# Nanobody design against a DUF4398 domain-containing protein

Target, the DUF4398 domain-containing protein from Ectothiorhodosinus mongolicus: MTAPVQEMSNARQTIQAARDAGAKTHAPEMLEQAEQLLQQASQELEEGDYISARNSALKAKQEAIQARQNALQKKQNE

Starting nanobody, numbered sequentially along its chain: QVQLAETGGGLVQPGGARTLSCAASESIRSIIPIGWYRQAPGKPRELVAEIFGGKFGNYGDSLKGRFTISRDNAANTVNLQMNNLAPEDTALYYCNADPFRSKSLGDYWGQGTQVTVSS

All structures and binding effects here are model predictions, and experiments might show something different.

1. Mutations P33A and K103G: predicted affinity up. In CDR1, alanine lay against target R12 as proline had, while CDR3 position 103 made no lasting contact before or after. Elsewhere, binder E50 gained a salt bridge to R12 and N58 a hydrogen bond to target Q6, although F56 left target V5. More flexible loops may have settled better, but neither mutation was tested alone. This became the parent.

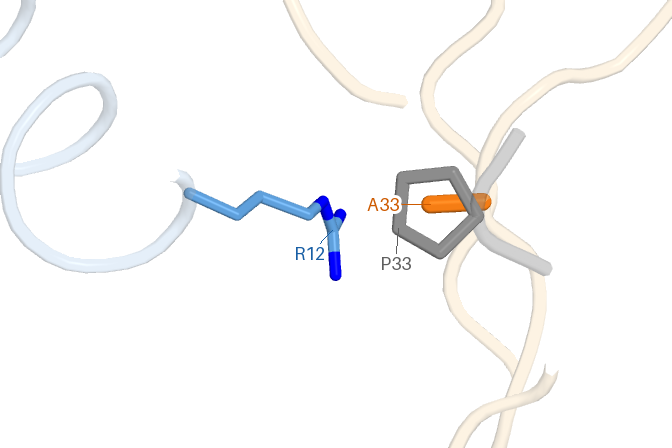
P33A beside target R12, with the old side chain gray, the new one orange and target residues blue. These views use one predicted model apiece and draw its polar contacts as dashes; the text counts only contacts that most of the models share.

2. With D98N introduced, the predicted affinity of the binder for the target rose. This CDR3 aspartate had formed salt bridges with target R12 and R19, whereas asparagine simply hydrogen-bonded to R12. Binder F52 now packed against R12 too, and N96 bonded to target Q16. With binder E50 already countering the arginine's charge, a neutral amide may have been cheaper to bury. D98N was carried forward.

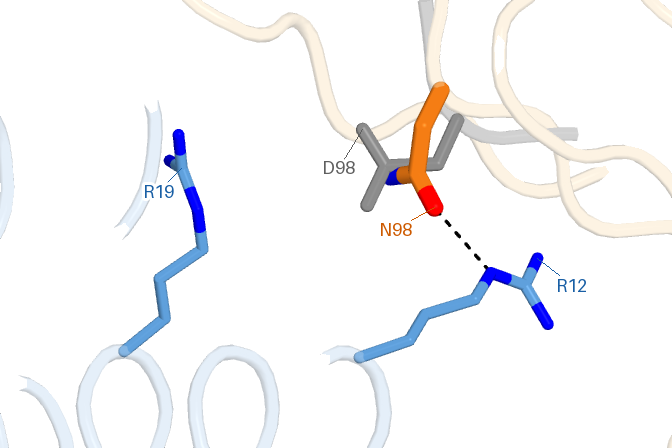
D98N with target R12 and R19.

3. Against the parent, I32F with E50R was predicted to lose heavily on binding. No reliable complex emerged. I32 in CDR1 had rested on target Q39 and S42, while E50 in CDR2 had engaged target S9 and R12. An arginine facing R12 would probably be repelled, though the bulky phenylalanine could also have been responsible.

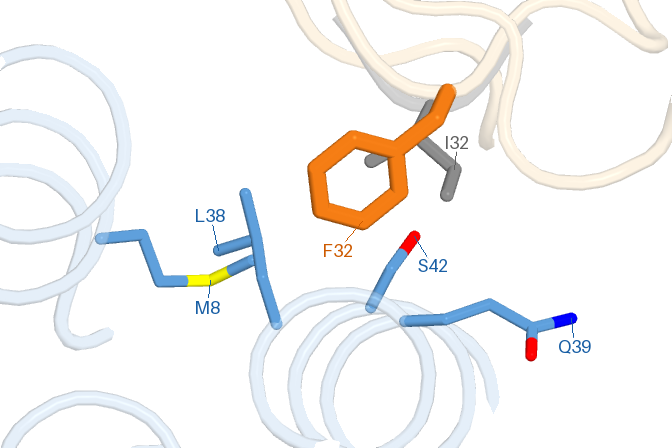
I32F laid onto the parent's pose, with target M8, L38, Q39 and S42.

4. If G53L was introduced, binding was expected to weaken greatly. This CDR2 glycine had only grazed target E46, and the leucine variant could not be placed with confidence. The loop may have run too close to the helix for a large side chain, or needed glycine's backbone freedom.

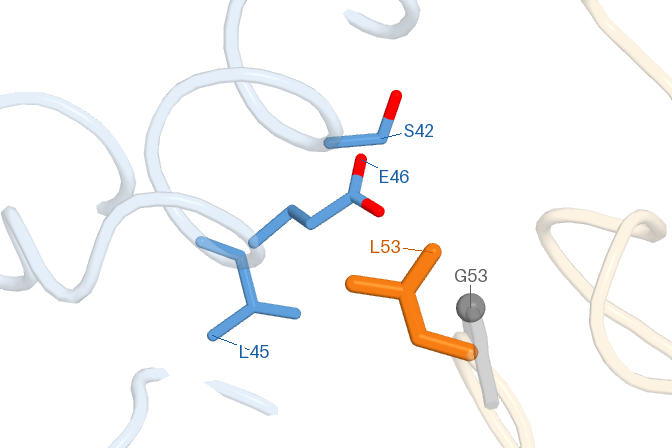
G53L with target S42, L45 and E46.

5. Mutation I32L: predicted affinity about level. Leucine kept the CDR1 packing on target Q39 and S42 and also reached L38, while binder F56 slipped off target V5. The site appeared to accept either aliphatic shape, and the parent was retained.

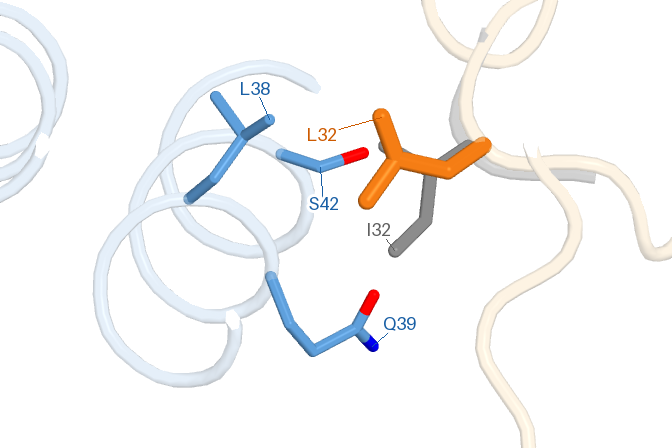
I32L with target L38, Q39 and S42.

6. With G53R and S104D introduced, predicted affinity fell steeply. The model found no convincing pose. Both original residues had been marginal contacts, G53 near target E46 and CDR3's S104 near target E35. Arginine might have paired with E46, but this failure, like leucine's, suggested a lack of room at 53. An aspartate near E35 could have added repulsion.

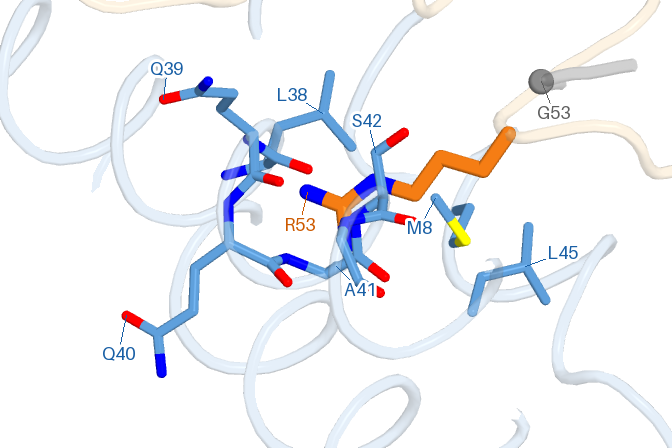
G53R laid onto the parent's pose, with target residues including M8, L38, S42 and L45.

7. Compared with the parent, F56L with L105Y was predicted to bind far less well. F56 in CDR2 had covered a hydrophobic patch of target A3, V5, L45 and Y50, but leucine merely brushed V5 and Q6. In CDR3, tyrosine packed on target I15 and E35 and lacked L105's backbone hydrogen bond to R19. Binder G54 also lost its backbone bond to target E46. Both loops seemed to have shifted, and either mutation could have caused it.

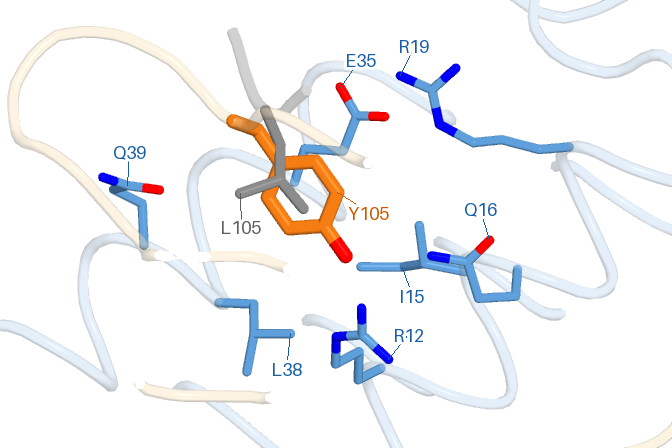
L105Y with target residues including I15, R19 and E35.

8. If A97N and F100W were introduced into CDR3, binding was expected to become much weaker. Position 97 lost its slight touch on target R12. Where F100 had lain on target Q39, tryptophan settled against R12, I15, E35 and L38, and binder N96 lost its hydrogen bonds to R12 and Q16. The broader packing may have come at the expense of that polar network, although A97N could equally have disturbed it.

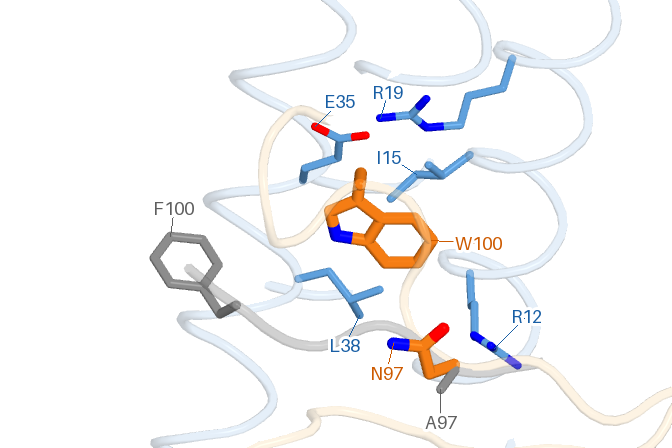
F100W and A97N, with the parent laid onto the new pose, beside target R12, I15, R19, E35 and L38.

9. Mutations A33V, F56I and D107E: predicted affinity sharply down. The complex could not be modelled reliably. In the parent, A33 had packed on target R12, F56 on the hydrophobic patch and CDR3's D107 on target R19. Branched side chains might have fitted poorly at 33 or 56, but the three effects could not be separated.

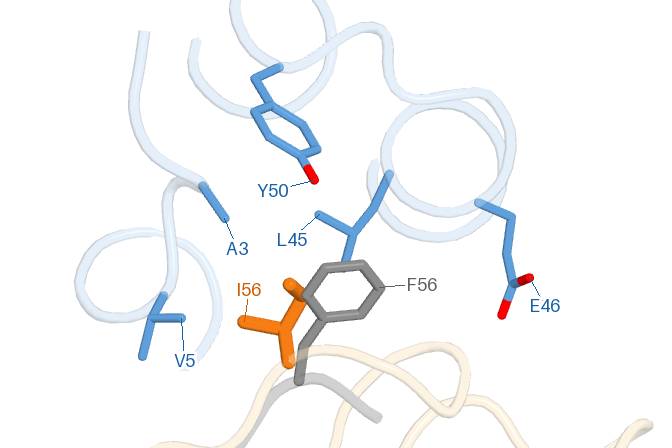
F56I with target A3, V5, L45, E46 and Y50.

10. With A97L, F100D and L105E introduced, predicted affinity increased. All three CDR3 residues ended up largely off the interface: L97 had no stable contact, D100 only skimmed target Q39, and E105 gave up leucine's hold on target R19 and E35 for a faint touch on R19. Elsewhere, framework Y37 gained packing on target Q13, F52 reached target V5 and N58 bonded to target Q6. The loop may have let the binder seat differently, though the contacts gave no clear explanation. This became the parent.

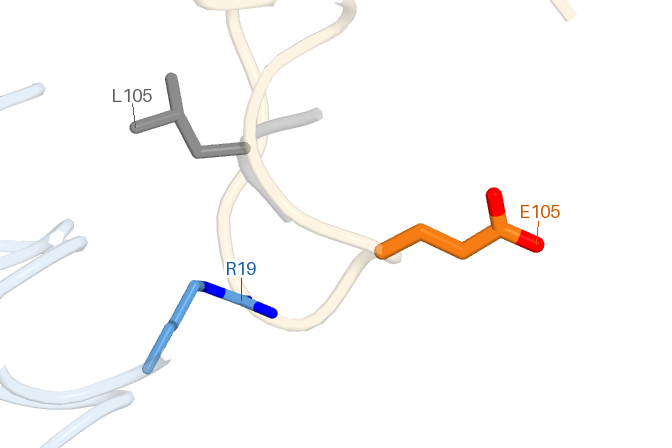
L105E, with the parent laid onto the new pose, beside target R19.

11. Against this parent, N98K with S104D was predicted to lose by a wide margin. Lysine still packed on target R12, and D104 kept serine's backbone bond to R19 while adding a salt bridge to target K24. However, CDR1 lost its packing on target S42 and R12. A positive charge beside R12 was a plausible cause, though S104D had now appeared in another poor variant and could not be cleared.

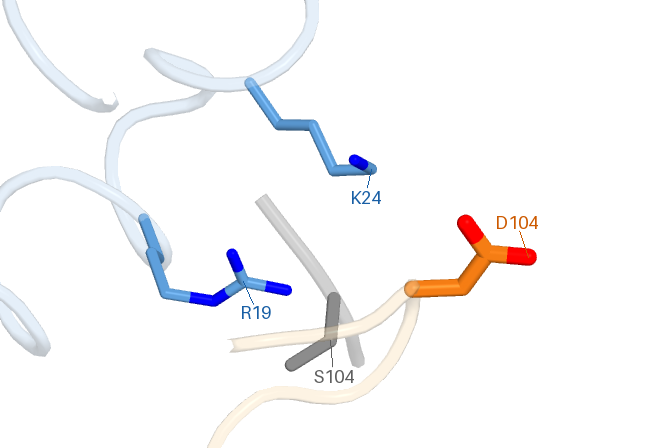
S104D, with the parent laid onto the new pose, beside target R19 and K24.

12. If D107E was introduced alone, binding was expected to weaken drastically. Aspartate had made a salt bridge to target R12 and a hydrogen bond to Q16. Glutamate stayed on Q16 but lost the salt bridge, while binder Y37 left target Q13 and Q16 for R12, and F52 came off R12. The charge was unchanged, so the extra methylene probably spoiled the geometry around the arginine.

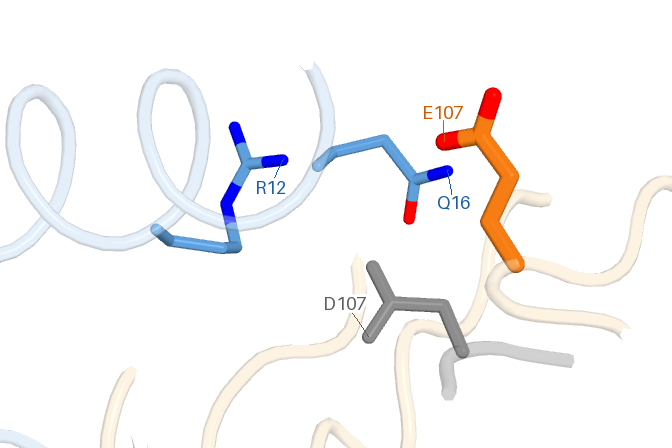
D107E with target R12 and Q16.

13. Mutation Y59W: predicted affinity far lower. This CDR2 position was peripheral, with tyrosine just touching target Q6 and tryptophan just touching V5. Yet binder N58 lost its bond to Q6, F56 left target Y50, and Y37 switched from target Q16 to R12. The larger ring apparently acted indirectly, perhaps by displacing its neighbors.

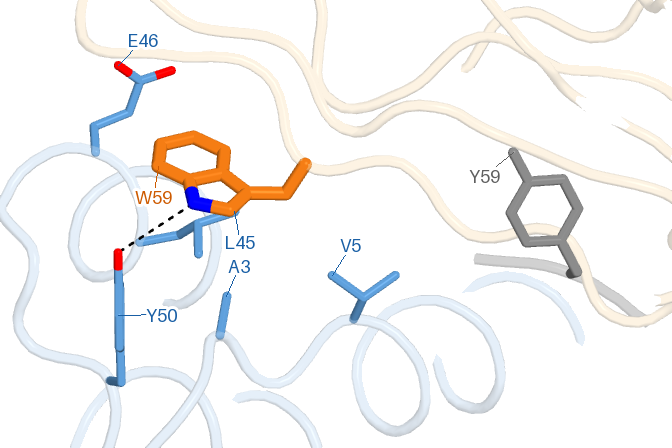
Y59W, with the parent laid onto the new pose, beside target A3, V5, L45, E46 and Y50.

14. With F56V and G106D introduced, predicted affinity dropped severely. No dependable pose was obtained. Valine may have been too short to replace F56 on target A3, L45 and Y50. Alternatively, aspartate may have strained CDR3 where G106 had passed close to target R19.

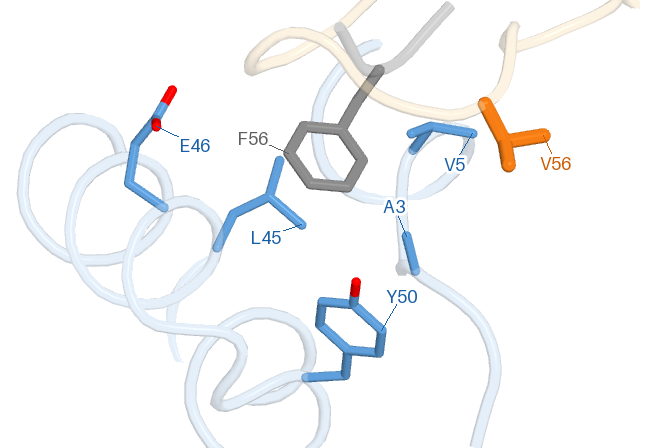
F56V with target A3, V5, L45, E46 and Y50.

15. Against the parent, G57T with D100F was predicted to win on binding. In CDR2, threonine touched target V5 as lightly as glycine had. The restored F100 packed on target Q39 and Q43 and made a backbone hydrogen bond to Q39, which aspartate had scarcely reached. Framework W109 also gained packing on target Q16. An aromatic ring lying along glutamine side chains was the more visible gain, but G57T may have contributed. Both were carried forward.

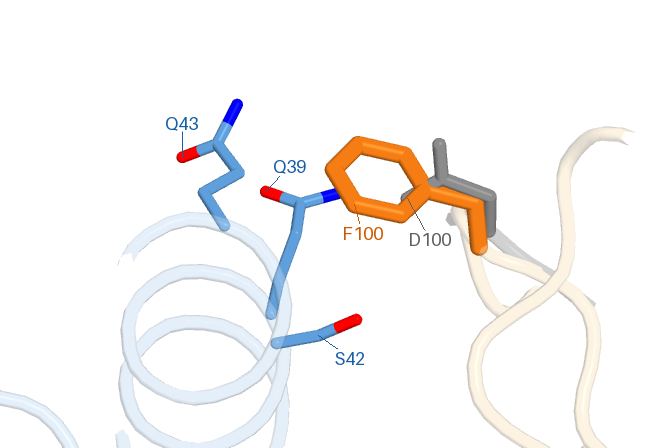
D100F with target Q39, S42 and Q43.

16. If E50V was introduced, binding was expected to deteriorate greatly. Glutamate had hydrogen-bonded to target S9 and formed a salt bridge with R12, and valine could do neither. The framework also lost Y37's contacts with target Q13 and Q16, and R45's salt bridge to target D20. Together with the variant carrying E50R, this suggested that the carboxylate anchored the interface.

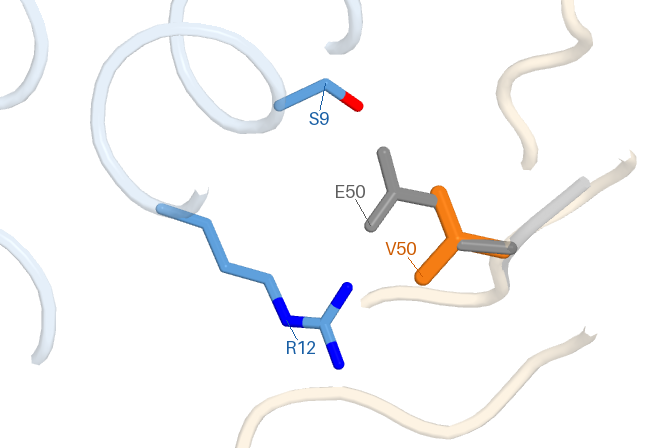
E50V with target S9 and R12.

17. Mutation F56L: predicted affinity essentially unchanged. Leucine held on to target A3 and L45 but not Y50, so an aromatic ring seemed dispensable. The loss in step 7 may therefore have come from L105Y or from the different parent. F56 was retained.

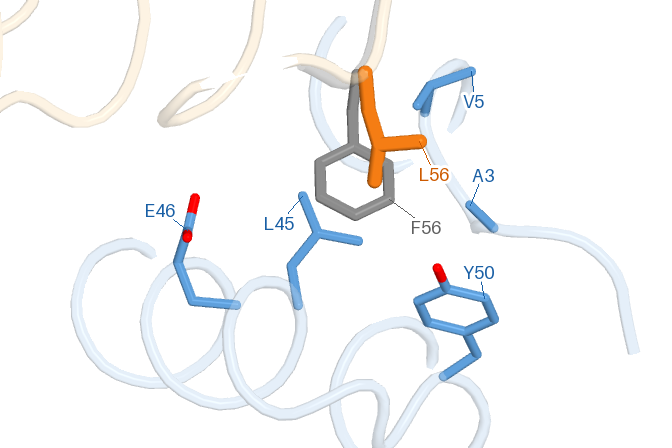
F56L with target A3, V5, L45, E46 and Y50.

The best design came from step 15 and was predicted to bind far better than the start, with a confidently modelled interface. It carried P33A, G57T, A97L, D98N, K103G and L105E.

Final sequence: QVQLAETGGGLVQPGGARTLSCAASESIRSIIAIGWYRQAPGKPRELVAEIFGGKFTNYGDSLKGRFTISRDNAANTVNLQMNNLAPEDTALYYCNLNPFRSGSEGDYWGQGTQVTVSS

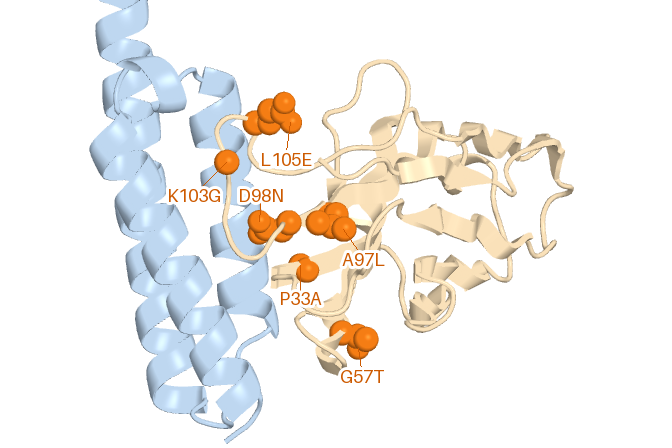
The final complex, with the target pale blue, the binder pale orange and side chains that differ from the start as orange spheres.

The predictions favored a binder built around target R12. That meant glutamate at binder position 50, also bonding to target S9, and aspartate rather than glutamate at 107, also bonding to target Q16. Neutral asparagine was preferred at 98, with N96 hydrogen-bonding to the same arginine and A33 and F52 packing against it.

Around this core, the models favored phenylalanine or leucine at binder 56 for target A3 and L45, and isoleucine or leucine at 32 for target Q39 and S42. The best design also laid F100 along target Q39 and Q43, bonded N58 to target Q6 and S9, and used framework Y37, R45 and W109 along the target's Q13, Q16 and D20.

The predictions argued against large side chains at binder 53, tryptophan at 59 and losing the acid at 50. Variants with a positive charge facing R12, a beta-branched residue at 56, tryptophan at 100 or aspartate at 104 also fared badly, though each was tested only alongside other mutations.